# Editing a nanobody against a bacterial zinc ribbon protein

A proline near the target's N terminus has three of the binder's aromatic side chains resting against it. Around it, the site takes in several loops rich in methionine and other nonpolar residues, a stretch of helix, and a few charged side chains. The target is a putative zinc ribbon domain-containing protein from bacteria, and the binder is a nanobody (VHH). None of these nanobodies has been made or assayed, so structures and outcomes alike are predictions.

Target sequence: MAEILPGPVCHSCGMLIMKSDEFGCEANPTVMNTSYCRYCYWKGRFTEPDITMEEMIEKLATAMKTSKNITDEEARQMAFGRMQLLKRWKER

Starting nanobody: QVQLQESGGGLVQPGGSLRLSCAASGFTFDDYLPSWVRQAPGEGREWVSTILSDSPMAYYADSVEGRFTIARDNVKNTLYLLMDSLKSDDTAVYYCARYKSLFFDYTAEYWGQGTQVTVSS

Numbering runs sequentially along each chain, not by an antibody scheme. The proline is target P6, and its partners are binder W47, in the framework, and Y99 and Y106, in the third binding loop (CDR3). Each variant is built from and compared with the baseline, the best design so far.

Variant 1: D54A + F104S. Binder D54, in CDR2, lies against target K19 and hydrogen bonds to S20. In CDR3, F104 touches target L60, A63 and M64, and its backbone bonds to R82. The calculation disfavors the pair and gives no reliable pose. Losing either the polar anchor or the nonpolar ring could be responsible.

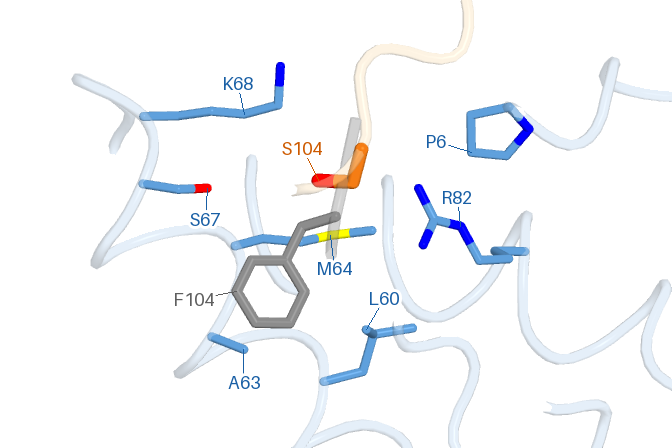
F104S, with the old side chain in gray, the new one in orange, and target residues including L60, A63 and M64 in blue. Here and below, any dashes link polar atoms that lie close in one sampled model; the text goes by what most predictions agree on, which may be fewer bonds.

Variant 2: F29D. Binder F29 sits in CDR1 and makes no lasting contact with the target. The calculation is about neutral, and the baseline stays. The aspartate makes no steady contact either, which probably explains why so sharp a chemical change matters so little.

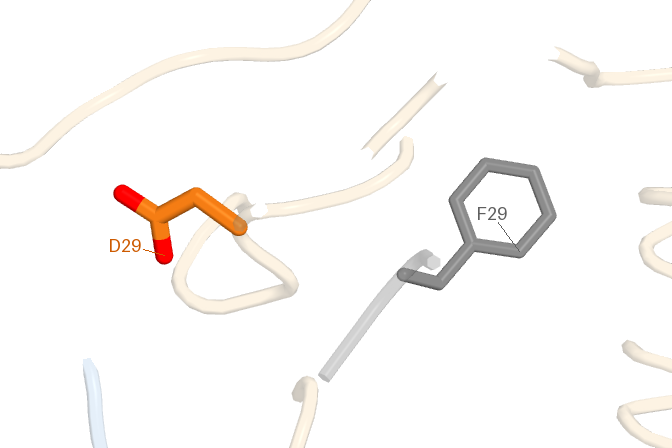
F29D, with the old binder laid onto the new pose and no target residue near enough to draw.

Variant 3: Y59F + A108V. Binder Y59, in CDR2, rests on target P8, F23 and T34, while A108 in CDR3 has no regular partner. This variant is favored by the calculation, and both edits enter the baseline. F59 touches the same three residues, and V108 gains no steady contact. A ring without a hydroxyl may suit this mostly nonpolar patch, but the contacts do not reveal which edit helps.

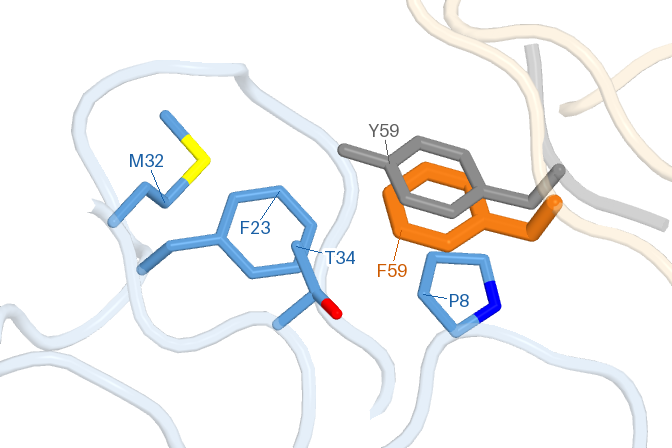
Y59F beside target P8, F23, M32 and T34.

Variant 4: D54W. Binder D54 sits against target K19 and hydrogen bonds to both the backbone and side chain of S20. The edit is strongly disfavored. No dependable pose emerges, plausibly because a bulky indole cannot accept the hydrogen bonds that the small carboxylate does.

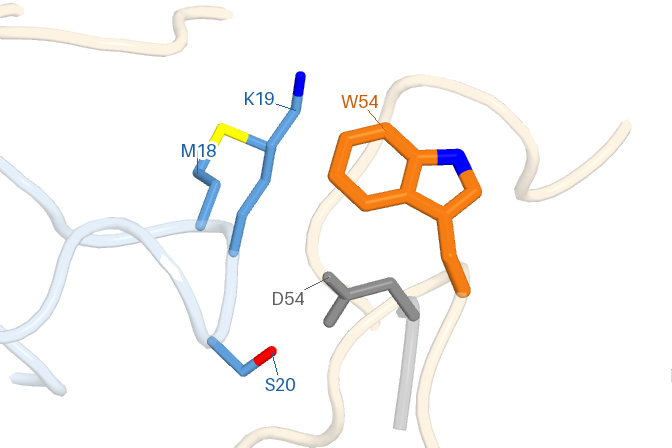
D54W near target M18, K19 and S20.

Variant 5: S101D. In CDR3, binder S101 only grazes target L16 and M18. The calculation disfavors the change. The aspartate does press against M18, but placing a charge beside nonpolar side chains probably costs more in lost hydration than the contact returns.

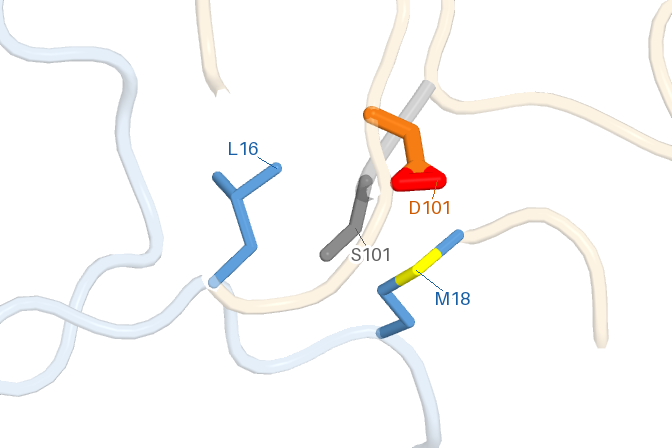
S101D next to target L16 and M18.

Variant 6: S101F. The same binder serine, at the fringe of target L16 and M18, now becomes a large hydrophobic residue. This too is disfavored. The model cannot place the binder with confidence, so the reason is uncertain, but there may be too little room for a ring.

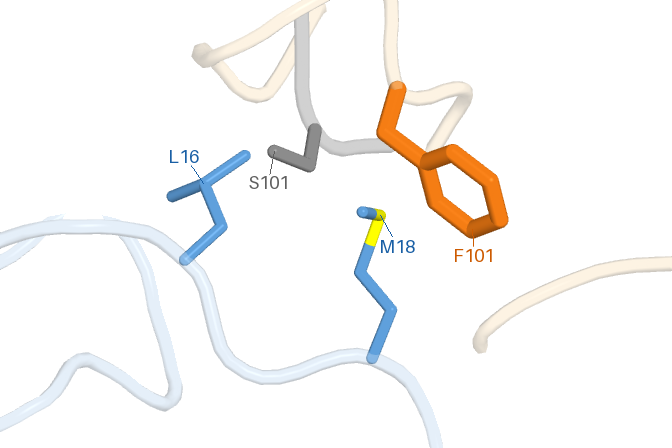
S101F with target L16 and M18.

Variant 7: L52G + F59Y. Both positions are in the binder's CDR2, where L52 leans on target M18 and S20, and F59 on P8, F23 and T34. The calculation disfavors the pair heavily, leaving the pose unresolved. Glycine removes a packing side chain and may loosen the loop, though the restored hydroxyl could share the blame.

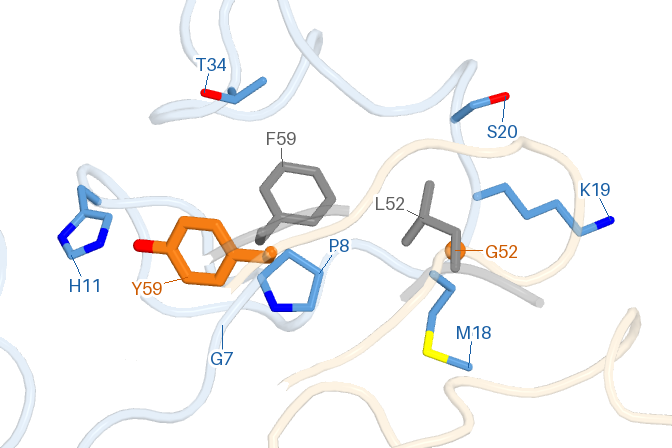
L52G + F59Y among target residues including P8, M18, S20 and T34.

Variant 8: D105W. Binder D105, in CDR3, forms a salt bridge with target K68. Tryptophan is disfavored here. It spreads over target M64, K68, M78 and R82, but the salt bridge goes, as do the hydrogen bonds from binder F104 to target R82 and from binder Y106 to target G14. The extra packing apparently fails to replace the polar interactions.

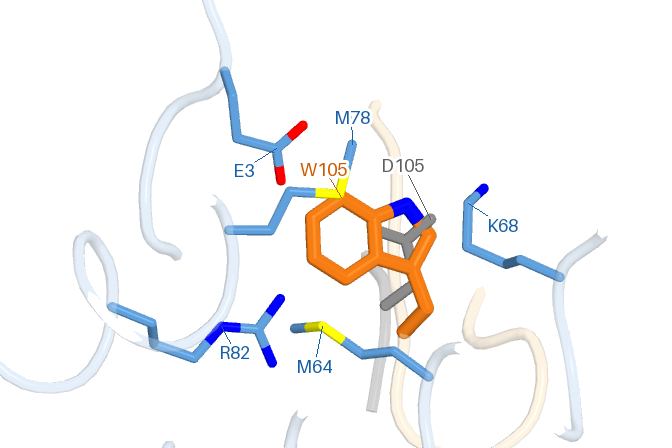
D105W with target E3, M64, K68, M78 and R82.

Variant 9: F59Y + F104G. Binder F59 covers target P8, F23 and T34. In this baseline, binder F104 nestles among target C13, G14, M15, L60 and A63, with its backbone bonded to R82. The variant is disfavored by a wide margin and has no trustworthy pose. Emptying that nonpolar niche is a plausible cause, but it cannot be separated from the edit at 59.

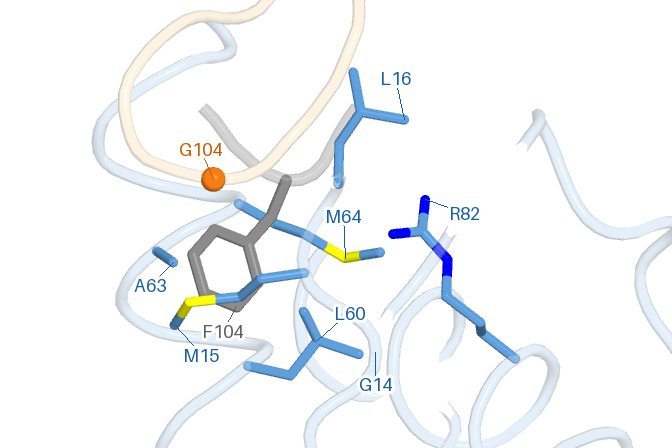
F104G amid target residues including G14, M15, L60 and A63.

Variant 10: L52D. Binder L52, which contacts target M18 and S20, is now edited alone. The calculation strongly disfavors the result and settles on no clear pose. Aspartate branches much like leucine but carries a charge, suggesting that the surface by M18 needs a nonpolar partner.

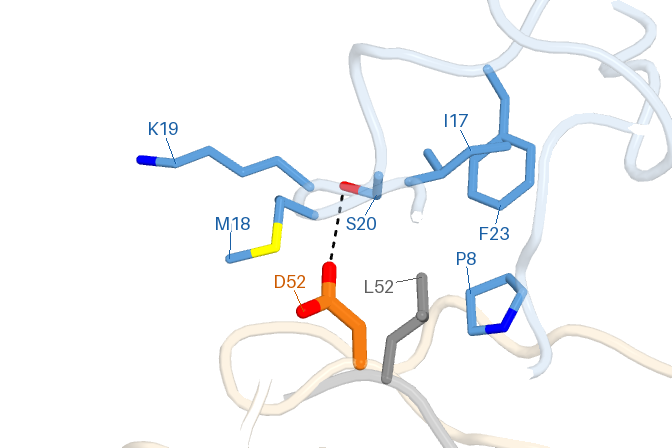
L52D near target residues including M18, K19 and S20.

Variant 11: D105E. This edit lengthens the binder's salt bridge partner for target K68 by one carbon. It is disfavored by the calculation. E105 lies along K68 and pairs with target R82 instead. Binder F104 loses its contact with target C13 and its bond to R82, and binder Y106 loses its bond to target G14. Reach seems to matter as well as charge.

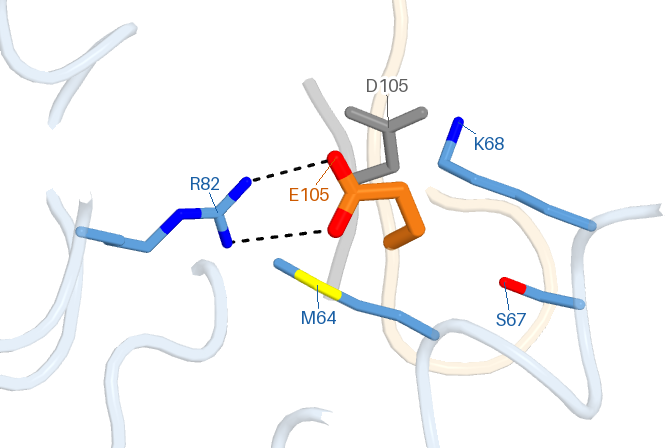
D105E beside target M64, S67, K68 and R82.

Variant 12: Y106Q. Binder Y106 touches target E3, L5, P6, V9, L16 and R82, and hydrogen bonds to the backbone of G14. The calculation disfavors glutamine, and the pose becomes uncertain. An amide can still form hydrogen bonds, but it probably cannot fill the space as the broad ring does.

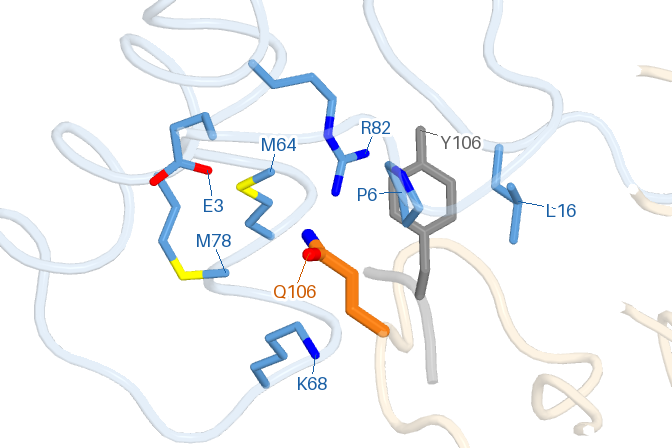
Y106Q among target residues including E3, P6, L16 and R82.

Variant 13: Y99I. Binder Y99, near the start of CDR3, rests on target P6. Isoleucine is favored and joins the baseline. It keeps P6 and adds target L16, so a branched hydrophobic side chain may fit well between them. Elsewhere, binder W47 reaches target I4, F59 reaches G7, and D105 bonds to S67. The hydrogen bonds from binder F104 to target R82 and from Y106 to G14 disappear, so their loss alone is unlikely to explain variants 8 and 11.

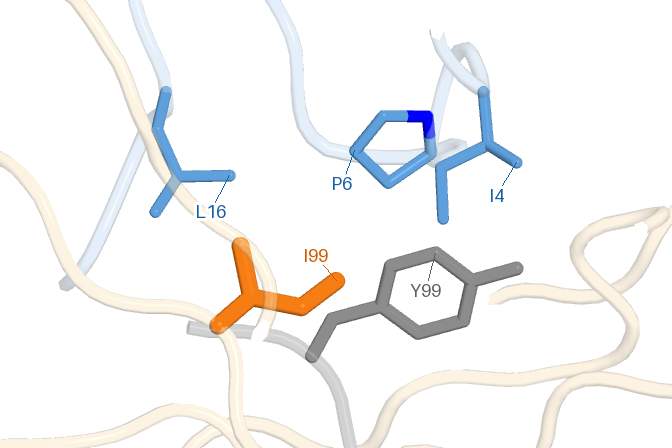
Y99I with target I4, P6 and L16.

Variant 14: F59Y + I99F. Binder F59 now meets target G7, P8, F23 and T34, and I99 meets P6 and L16. Together the edits are strongly disfavored. Y59 drops G7, and F99 drops L16. Target I4 trades binder W47 for R45 and W111, while binder M57 leaves target F23 and L102 leaves S67. The larger side chains may shift the binder's seating, though neither is tested alone.

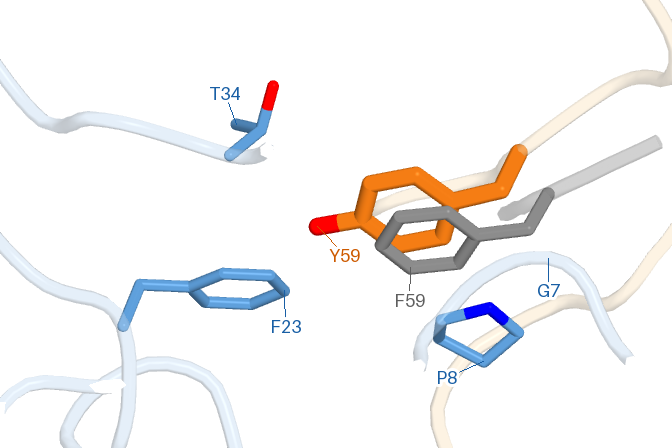
F59Y beside target G7, P8, F23 and T34.

Variant 15: S55T + D105R. Binder S55, in CDR2, just brushes target S20. Binder D105, though close to the like charge of target E3, now forms salt bridges with K68 and R82, bonds to S67 and touches M64. The calculation disfavors this pair sharply and finds no convincing pose. Repulsion between the new arginine and those two positive residues is the likeliest reason, with the threonine's share unknown.

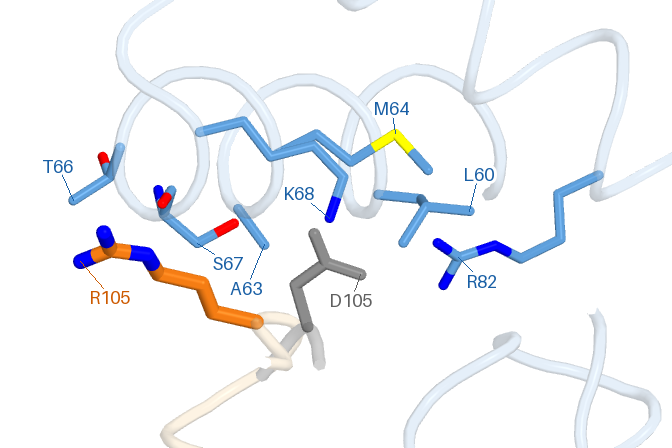
D105R laid onto the earlier design's pose, near target residues including M64, S67, K68 and R82.

Variant 16: F104V + V108M. In the current baseline, binder F104 contacts only target A63, and V108 contacts I4. The calculation shows no real preference, so neither edit is kept. V104 touches target M15 and A63, while M108 only skims I4. Hydrogen bonds from binder D105 to target S67 and from Y106 to I4 are lost. A smaller hydrophobic residue appears tolerable at 104, at least in this pairing.

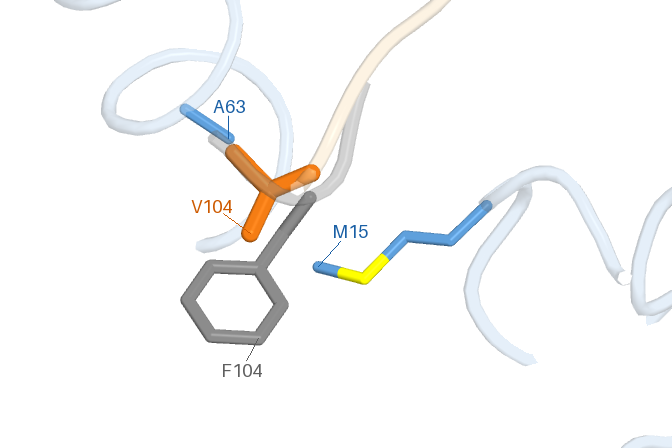
F104V next to target M15 and A63.

Variant 17: F59Y + L102N. Binder F59 sits on target G7, P8, F23 and T34, and L102, in CDR3, on S67. The combination is heavily disfavored. Y59 again loses G7, and N102 hardly reaches target L16 and S67. Binder F103 and F104 gain backbone hydrogen bonds to target L16 and R82, and Y106 gains L5, but binder I99, S101 and D105 part from target L16, M18 and S67, respectively. These mixed changes do not explain so large a drop.

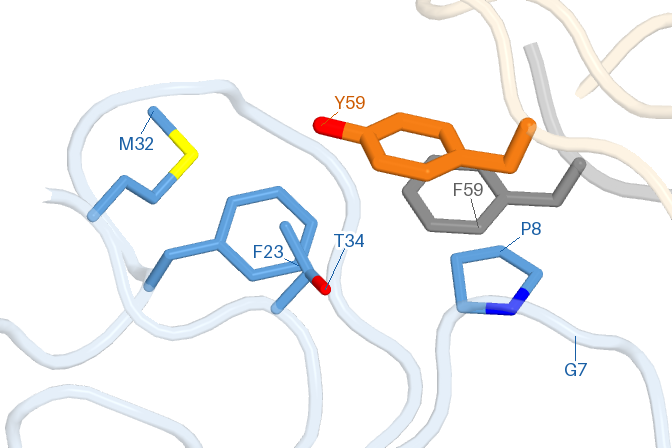
F59Y with target G7, P8, F23, M32 and T34.

Variant 18: I99Y + L102N. Binder I99 lies against target P6 and L16, and L102 against S67. The calculation favors the pair, and both edits are kept. Y99 holds P6 and hydrogen bonds to the backbone of target I4. N102 makes only glancing contacts, but its neighbor F103 gains target M15 and M18 and a backbone-to-backbone bond with L16. Binder W47, S101 and D105 give up their links to target I4, M18 and S67. The L16 bond appears in both N102 variants, hinting that asparagine helps the loop settle differently.

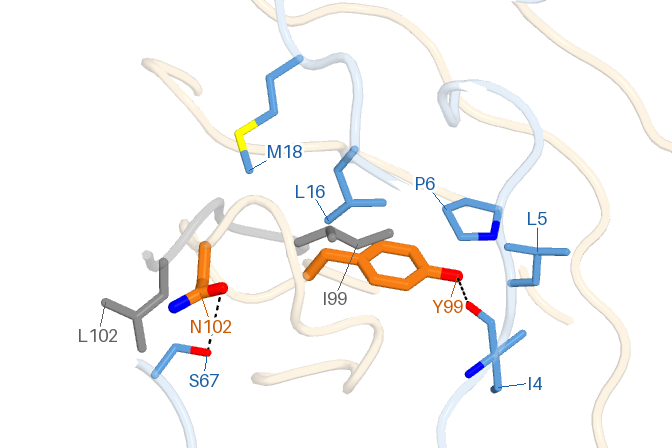
I99Y + L102N with target I4, L5, P6, L16, M18 and S67.

Variant 18 is the best design overall, strongly favored by the calculation over the start, although its predicted interface is only moderately confident. With tyrosine back at 99, its net edits are Y59F + L102N + A108V. It differs from variant 3 only by L102N, which supports a benefit from that edit when F59 and Y99 are present.

Final nanobody: QVQLQESGGGLVQPGGSLRLSCAASGFTFDDYLPSWVRQAPGEGREWVSTILSDSPMAFYADSVEGRFTIARDNVKNTLYLLMDSLKSDDTAVYYCARYKSNFFDYTVEYWGQGTQVTVSS

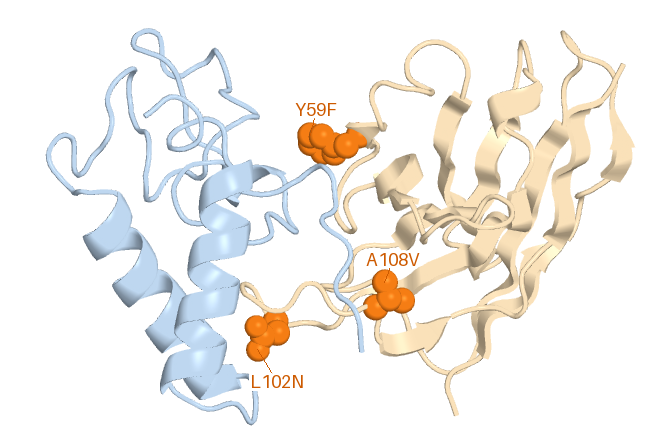
The final complex, with the target in pale blue, the binder in pale orange and side chains that differ from the start as orange spheres.

So what does this target want from a binder? In CDR2, the predictions favor a nonpolar side chain at 52 against target M18, a small hydrogen bond acceptor at 54 for target S20, and phenylalanine at 59 over target P8 and F23. Every variant that restores tyrosine at 59 is strongly disfavored, though each carries a second edit.

In CDR3, they favor tyrosine at 106 among target P6, V9 and L16, aspartate at 105 facing target K68, and a hydrophobic residue at 104 near target M15 and A63. Binder position 99 can cover P6 with isoleucine or tyrosine, depending on its neighbors, and 102 seems to act through loop shape more than direct contact.

The changes to avoid, as modelled, are a negative charge at 52, bulk at 54, an acid or a ring in place of the small serine at 101, a longer side chain at 105, and loss of the ring at 106. Glycine and serine at 104 also look unpromising, though both appear only in pairs.